# Reading a minibinder's interface with a response regulator

The binder covers a surface of strands, helices and loops, where exposed leucine and phenylalanine side chains lie among polar and charged ones. This surface belongs to a two-component system response regulator from Cyanophyceae.

Target sequence: MIAEQFKPLHSELPHRLLVIEDSEEDYEMFMRVVNKNSIKCLIHHSETGEEALKFLQNSNKEKFPNPSLILLDLNLPGINGKKVLQKIKSDPFFNLIPVVIFSSSSHSKDIEDCYSKGANAYVIKPMNVILLEEYIKTILSHWLNVNTPCSKML

Starting minibinder, 68 residues: MPLFFYSVSPADWFAIVALEQVLLEATDEETFERRLREVREEFPEPFKSPRVRDFAAFVVEEFRRRQQ

Modelled complex:
């Protein structure tokens, strides 16, 4: 049986990505990879956990769809990344959003804590720029293009 | 017209998402035009941005293409 063909209309829309990262240098490198590879996405950059949580709650109040992916650094000023992760994954409006930790920490305790709090993946930032580009491309390709998002109808 | 929207303000994000919803929900031209007008009125500052205006133009073109 031939699979049904989609109308291409919704395939023209950008993916929605929330990046939670306090380092302007790290965010600029991330954006350089996105631009270089022409990745079609709408990105909101939050520099703090508090700003990110407020963004999600304002979007929910307006009944807009959630981001398709959250990239979360653990090393944030104020409320730390583990608490941000916990708040997202304990909230019934946000708990189905994929959260990928993207952090320089390789400490086994950090990895264990994040998975126990519901992280969907934990990726250690490589120090090698070529490998960093490949990691970012792989994360975005999987979670934005390959992964099927889960939406709650409330 | 390319649909690459990088690093945007929350207001621009919400305007773009609202425009997406109009395209996905509208089934006839009267509803589409009304909803598009409502989004412009709700988000007047984002529509000063070339990126938001370009996306709005794309939404209009895509809706009309769907009607053919």
């Amino acid at each position: 049986m031939i699979a049904e063909q989609f109308k291409p209309l919704h395939s023209e829309l950008p993916h929605r990505l929330l990046v939670i990262e306090d380092s302007e240098e790290d965010y600029e490198m991330f954006m350089r990879v996105v631009n270089k590879n022409s990745i079609k996405c709408l990105i909101h950059h939050s520099e703090t956990g508090e700003e990110a949580l407020k963004f999600l709650q304002n979007s929910n109040k307006e009944k807009f769809p959630n981001p398709s992916l959250i990239l979360l650094d653990l090393n944030l000023p104020g409320i730390n990344g583990k608490k941000v992760l916990q708040k997202i994954k304990s909230d019934p409006f946000f708990n189905l959003i994929p959260v990928v930790i993207f952090s320089s920490s390789s400490h086994s305790k950090d990895i264990e804590d994040c998975y126990s709090k519901g992280a969907n993946a934990y990726v250690i930032k490589p120090m090698n720029v070529i490998l960093l580009e490949e990691y970012i491309k792989t994360i975005l390709s999987h979670w934005l293009n390959v992964n099927t998002p889960c939406s709650k109808m409330l | 017209m390319p649909l690459f929207f990088y690093s945007v303000s929350p207001a621009d994000w919400f305007a773009i998402v609202a425009l997406e919803q109009v395209l996905l929900e509208a089934t006839d031209e009267e509803t589409f035009e009304r909803r598009l007008r409502e989004v412009r009125e709700e988000f007047p500052e984002p529509f000063k941005s070339p990126r938001v205006r370009d996306f709005a133009a794309f939404v209009v073109e895509e809706f009309r293409r769907r009607q053919q």

Every structure and binding verdict here comes from computation rather than experiment.

At the start, the binder's N-terminal loop runs along the target strand carrying Leu42, Ile43 and His44, while its first helix lies against target Phe55 and Phe64. Each trial mutates the best binder so far, the incumbent, and is compared with it.

## Trial 1

What do Tyr6→Gln in the N-terminal loop, Glu20→Arg in the first helix and Phe43→Leu in a later loop do together? They are predicted to impair binding, so the starting design stays.

Originally, Tyr6 rests on target Met31 and Val34, Glu20 forms a salt bridge with target Arg16, and Phe43 grazes target Phe64. The variant cannot be placed reliably. Lost packing and repulsion between arginines are both plausible causes.

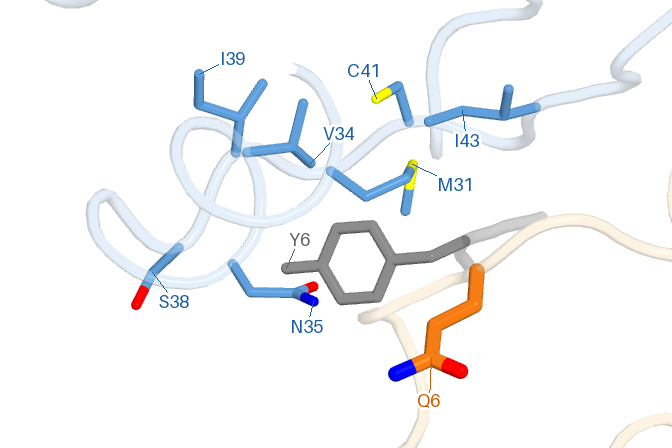
Tyr6→Gln, with the old side chain gray, the new one orange, and target residues including Met31 and Val34 blue. Dashes in these pictures mark polar contacts in a single prediction; a bond that most other predictions lack is treated as absent in the text.

## Trial 2

Can the loop accept Val8→His? This variant is predicted to bind more weakly and is dropped.

Val8 sits against target Leu42, with backbone hydrogen bonds to target Ile43 and His44. Histidine yields no trustworthy pose. Valine's preference for an extended backbone may suit this strand pairing better than a larger, polar ring does.

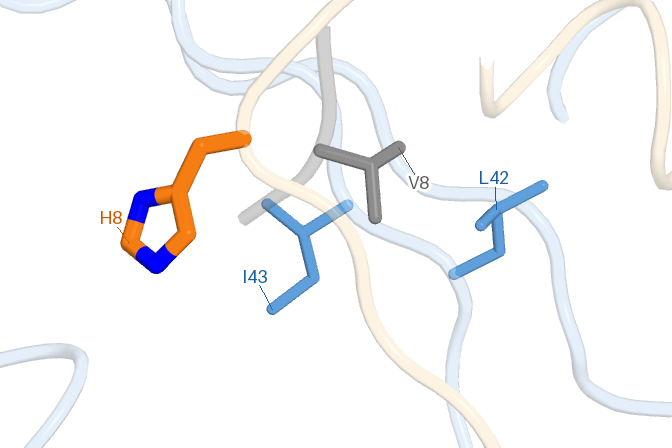
Val8→His, laid onto the earlier design's pose, beside target Leu42 and Ile43.

## Trial 3

Does Leu3→Ile, near the binder's tip, matter? Predicted binding is about the same, and the incumbent stays.

Either side chain only brushes target Lys40, so branching probably counts for little here. Contacts shift elsewhere without a clear net effect.

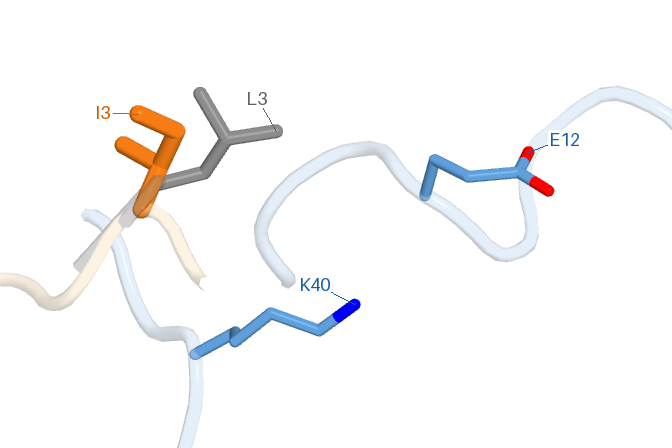
Leu3→Ile with target Glu12 and Lys40.

## Trial 4

What follows from Pro10→Ala, Trp13→Tyr and Glu20→Ser, all in the first helix? They are expected to enhance affinity greatly, and the variant becomes the incumbent.

Ala10 keeps proline's contact with target Phe55. Tyr13 covers target Leu42, Ile43, His44 and Phe55, a smaller patch than tryptophan's. Ser20 still touches target Leu13 but gives up the salt bridge. Meanwhile, binder Phe5 gains a backbone hydrogen bond with target Cys41. Smaller side chains may let helix and loop settle better, though no single mutation can take the credit.

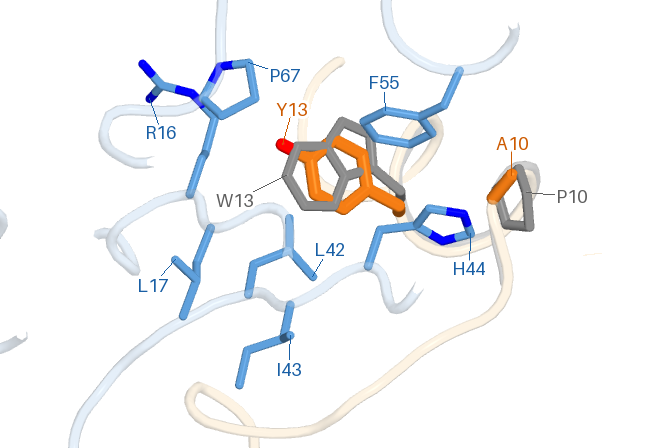
Trp13→Tyr and Pro10→Ala with target Arg16, Leu42, His44 and Phe55.

## Trial 5

How about Phe5→Asn and Tyr6→Met in the loop, with Leu24→Ala in the first helix? Expected affinity hardly moves, and none is kept.

Asn5 loses the backbone bond to target Cys41, but Met6, replacing a loosely engaged tyrosine, pairs with the backbone of target Cys41 and Ile43. Position 24 trades target His10 and Leu13 for Glu12. Losses and gains may simply cancel.

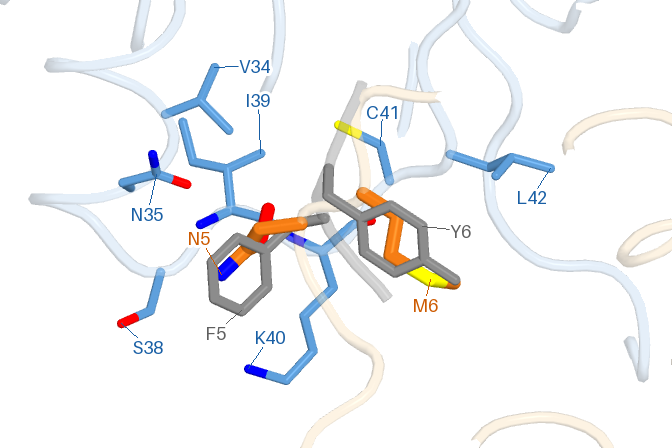
Phe5→Asn and Tyr6→Met near target Val34, Lys40, Cys41 and Leu42.

## Trial 6

What happens when the first helix takes Phe14→Asn and Val17→Ala? The pair is predicted to impair binding severely and is discarded.

In the incumbent, Phe14 nestles among target Phe55, Asn58, Ser59 and Phe64, while Val17 meets target Phe64 and Pro65. The variant has no dependable pose. A polar amide and a methyl group probably leave too little hydrophobic surface to cover this patch.

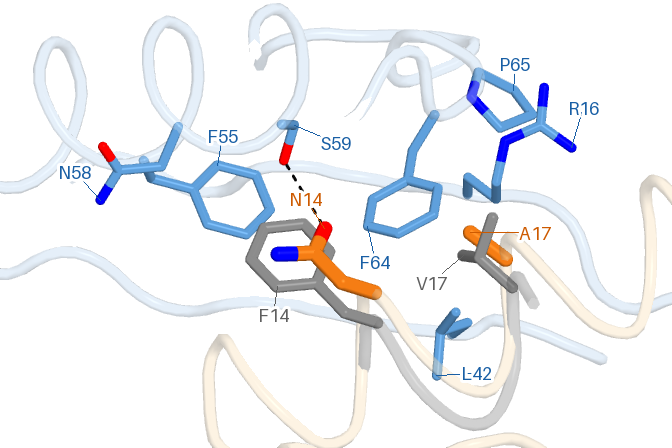
Phe14→Asn and Val17→Ala with target Phe55, Asn58, Phe64 and Pro65.

## Trial 7

And Tyr13→Gln with Gln21→Arg, along the same helix? These are expected to reduce affinity sharply, so the incumbent stands.

Tyr13 spans the target strand and Phe55, and Gln21 leans on target Phe64. After mutation, the binder's placement is uncertain. Losing the aromatic ring is a reasonable explanation, but the added charge could also contribute.

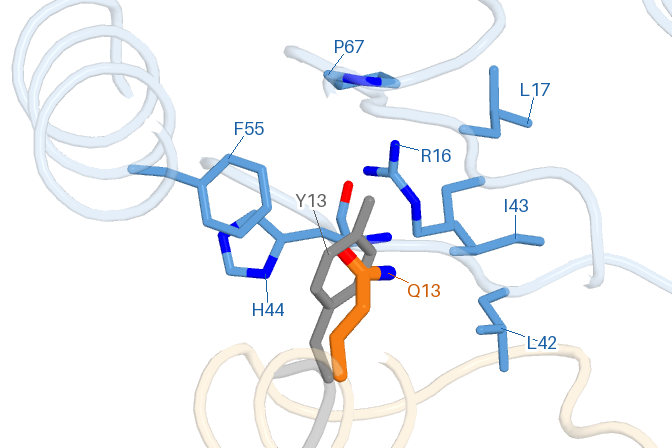
Tyr13→Gln among target Leu42, Ile43, His44 and Phe55.

## Trial 8

What does Gln21→Leu do alone? It is predicted to improve binding and is carried forward.

Glutamine touches target Phe64, whereas leucine reaches both Phe64 and Leu13 of the target. A nonpolar side chain seems well suited to bridging these greasy residues, even as binder Ser20 loosens from Leu13.

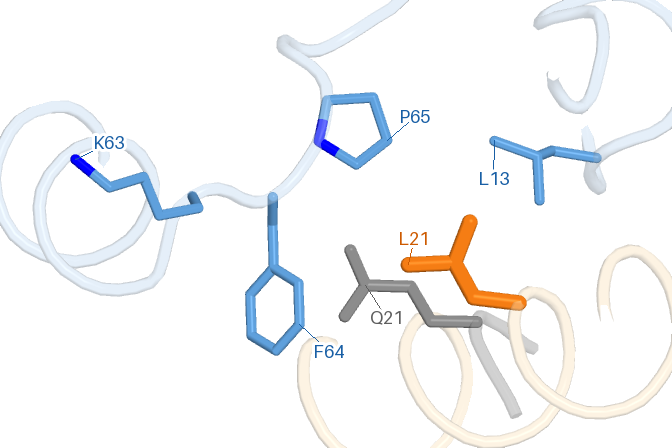
Gln21→Leu with target Leu13, Lys63, Phe64 and Pro65.

## Trial 9

How do the loop mutations Phe4→Leu and Ser9→Lys fare alongside Ser20→Thr in the helix? Weaker binding is predicted, and all are dropped.

Position 4 still meets target Lys40, and position 9 still skims target His44. Thr20 engages target Leu13 and Pro14 more than serine does, but binder Leu21 loses target Phe64. That broken bridge may be the cost, though its cause is unresolved.

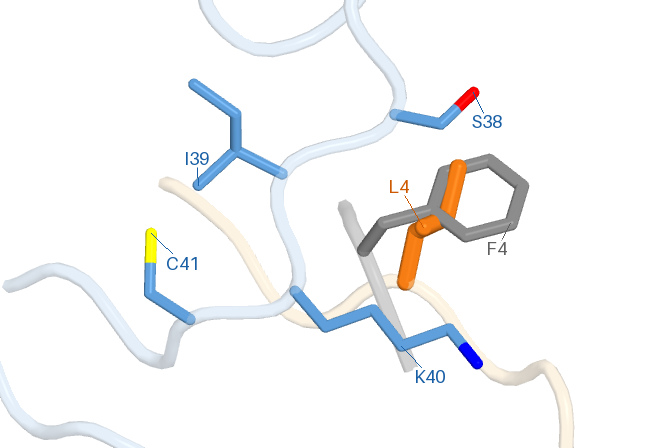
Phe4→Leu beside target Ser38, Ile39, Lys40 and Cys41.

## Trial 10

What comes of Ala10→Gly, at the start of the first helix? It is expected to reduce affinity, so alanine stays.

Alanine's methyl group rests on target Phe55, while glycine loses that contact and only grazes target His44. Glycine's flexibility may also destabilize the helix.

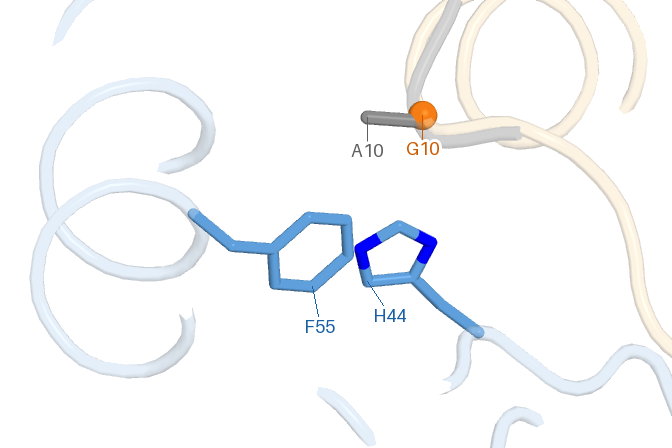
Ala10→Gly with target His44 and Phe55.

## Trial 11

Does Glu25→Asp, farther along that helix, make a difference? Predicted affinity is essentially unchanged, and glutamate is retained.

Neither residue makes lasting contact with the target, and the charge is conserved, which probably explains the indifference.

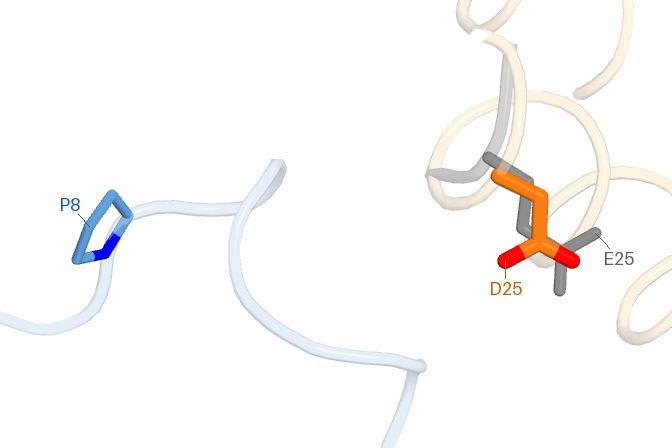
Glu25→Asp with target Pro8.

## Trial 12

What about Phe14→Tyr with Ala18→Gly, a helical turn apart? The variant is predicted to bind more tightly and takes over as incumbent.

Tyr14 keeps phenylalanine's packing partners and adds a hydrogen bond to the backbone of target Phe55. Gly18 largely gives up alanine's contact with target Phe64. A ring that both packs and hydrogen-bonds is an attractive explanation, but neither mutation is tested alone.

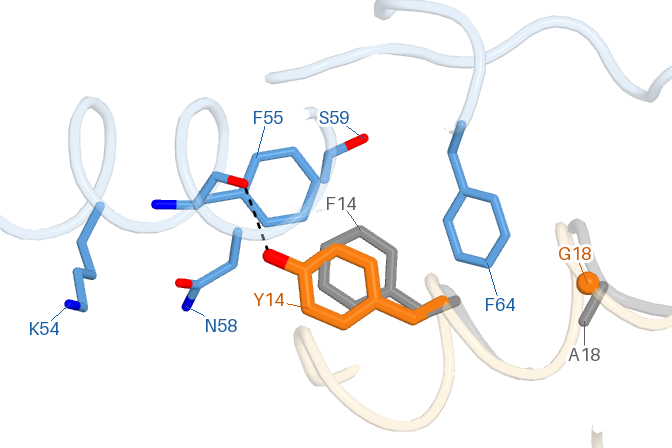
Phe14→Tyr and Ala18→Gly with target Phe55, Asn58, Ser59 and Phe64.

## Trial 13

How does the binder respond to Ala10→Gln? The mutation is predicted to impair binding and is not kept.

In this incumbent, Ala10 touches target Phe55 and makes a backbone hydrogen bond to target His44. Glutamine preserves the packing but loses the bond, perhaps because its length displaces the start of the helix.

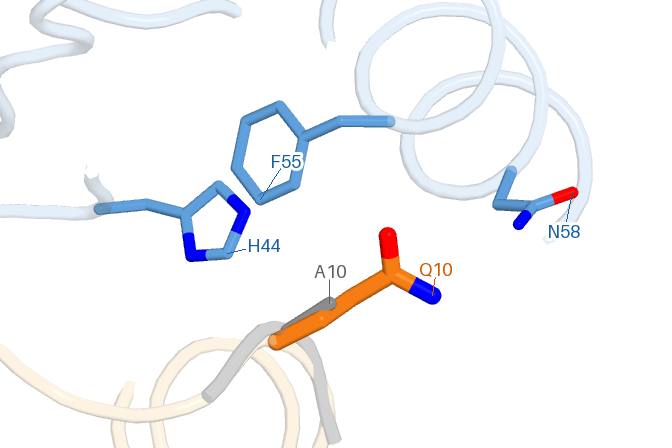
Ala10→Gln with target His44, Phe55 and Asn58.

## Trial 14

Where do Ala10→Val, Ser20→Ala and Leu24→Phe, all in the first helix, lead? They are expected to reduce affinity substantially, leaving the incumbent in place.

Ala20 settles against target Pro14, and Phe24 adds target Leu13 to leucine's contact with Glu12. However, Val10 loses the bond to target His44, while binder Val8 and Leu21 lose target Leu42 and Phe64, respectively. Extra hydrophobic contact at the edge apparently cannot repay disruption at the center.

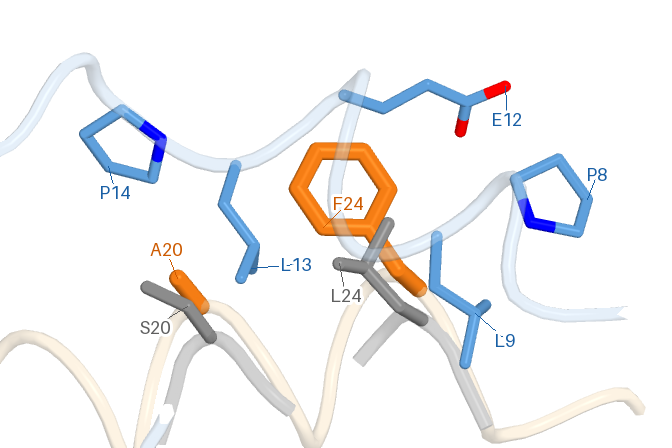
Leu24→Phe and Ser20→Ala near target Glu12, Leu13 and Pro14.

## Trial 15

What results from Ala10→Leu, with Glu42→Lys in the second helix and Phe43→Leu just beyond it? This design is predicted to bind far more weakly and is set aside.

Lys42 turns a like-charge encounter with target Glu62 into a salt bridge, but Leu43 abandons phenylalanine's contacts with target Glu62 and Phe64. Leu10 presses on target His44 and Phe55, and the hydrogen bonds to those residues from binder positions 8, 10 and 14 disappear. Crowding at position 10 would fit the earlier trials, although it is not isolated here.

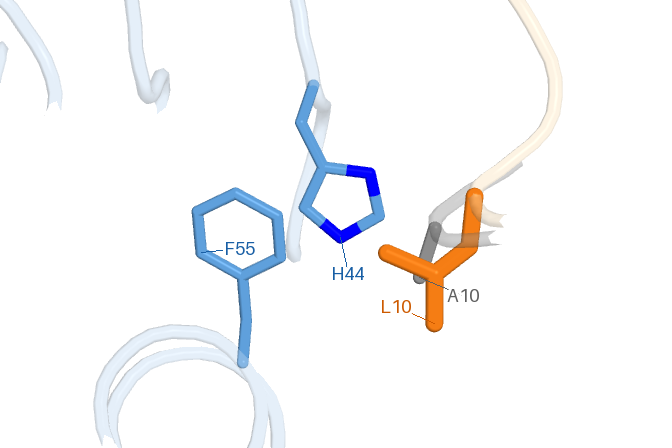
Ala10→Leu with target His44 and Phe55.

## Trial 16

What do Met1→Ser, Leu3→Ile and Phe5→Gly do in the N-terminal loop? Together they are predicted to improve binding, and all are adopted.

Position 1 stays free of the target, while Ile3 gains a contact with target Pro14. Gly5 exchanges phenylalanine's packing along target Ser38 to Cys41 for a backbone hydrogen bond to target Asn35. Glycine may let the loop take a better path. Leu3→Ile alone is neutral in an earlier background, but its share here is unknown.

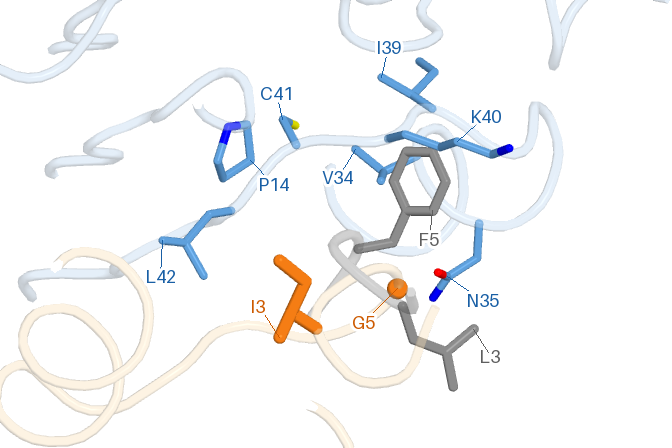
Phe5→Gly and Leu3→Ile with target Pro14, Asn35, Lys40 and Cys41.

## What this target wants

The best design is that of trial 16, predicted to bind far more tightly than the start, with a confidently modelled interface. It combines the mutations of trials 4, 8, 12 and 16.

Final sequence: SPIFGYSVSAADYYAIVGLSLVLLEATDEETFERRLREVREEFPEPFKSPRVRDFAAFVVEEFRRRQQ

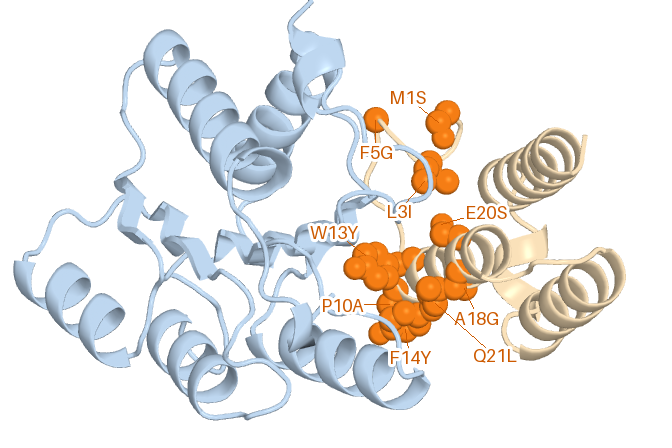
The final complex, with the target pale blue, the binder pale orange, and side chains that differ from the start as orange spheres.

The predictions favor a binder loop that pairs with the target strand through Val8, followed by a helix with alanine at position 10. Along that helix, they favor aromatic rings at 13 and 14, tyrosines in the best design, around target Phe55. They also favor aliphatic side chains at 17 and 21 against target Phe64, with Leu21 reaching target Leu13 as well. The evidence for positions 13, 14 and 17 comes only from combined mutations.

The predictions disfavor histidine at 8, glycine or larger residues in place of Ala10, and combinations that replace the central rings with polar amides. The binder's tip and position 25 appear more tolerant. New peripheral contacts, even a salt bridge, are not expected to pay when the central packing and hydrogen bonds are lost.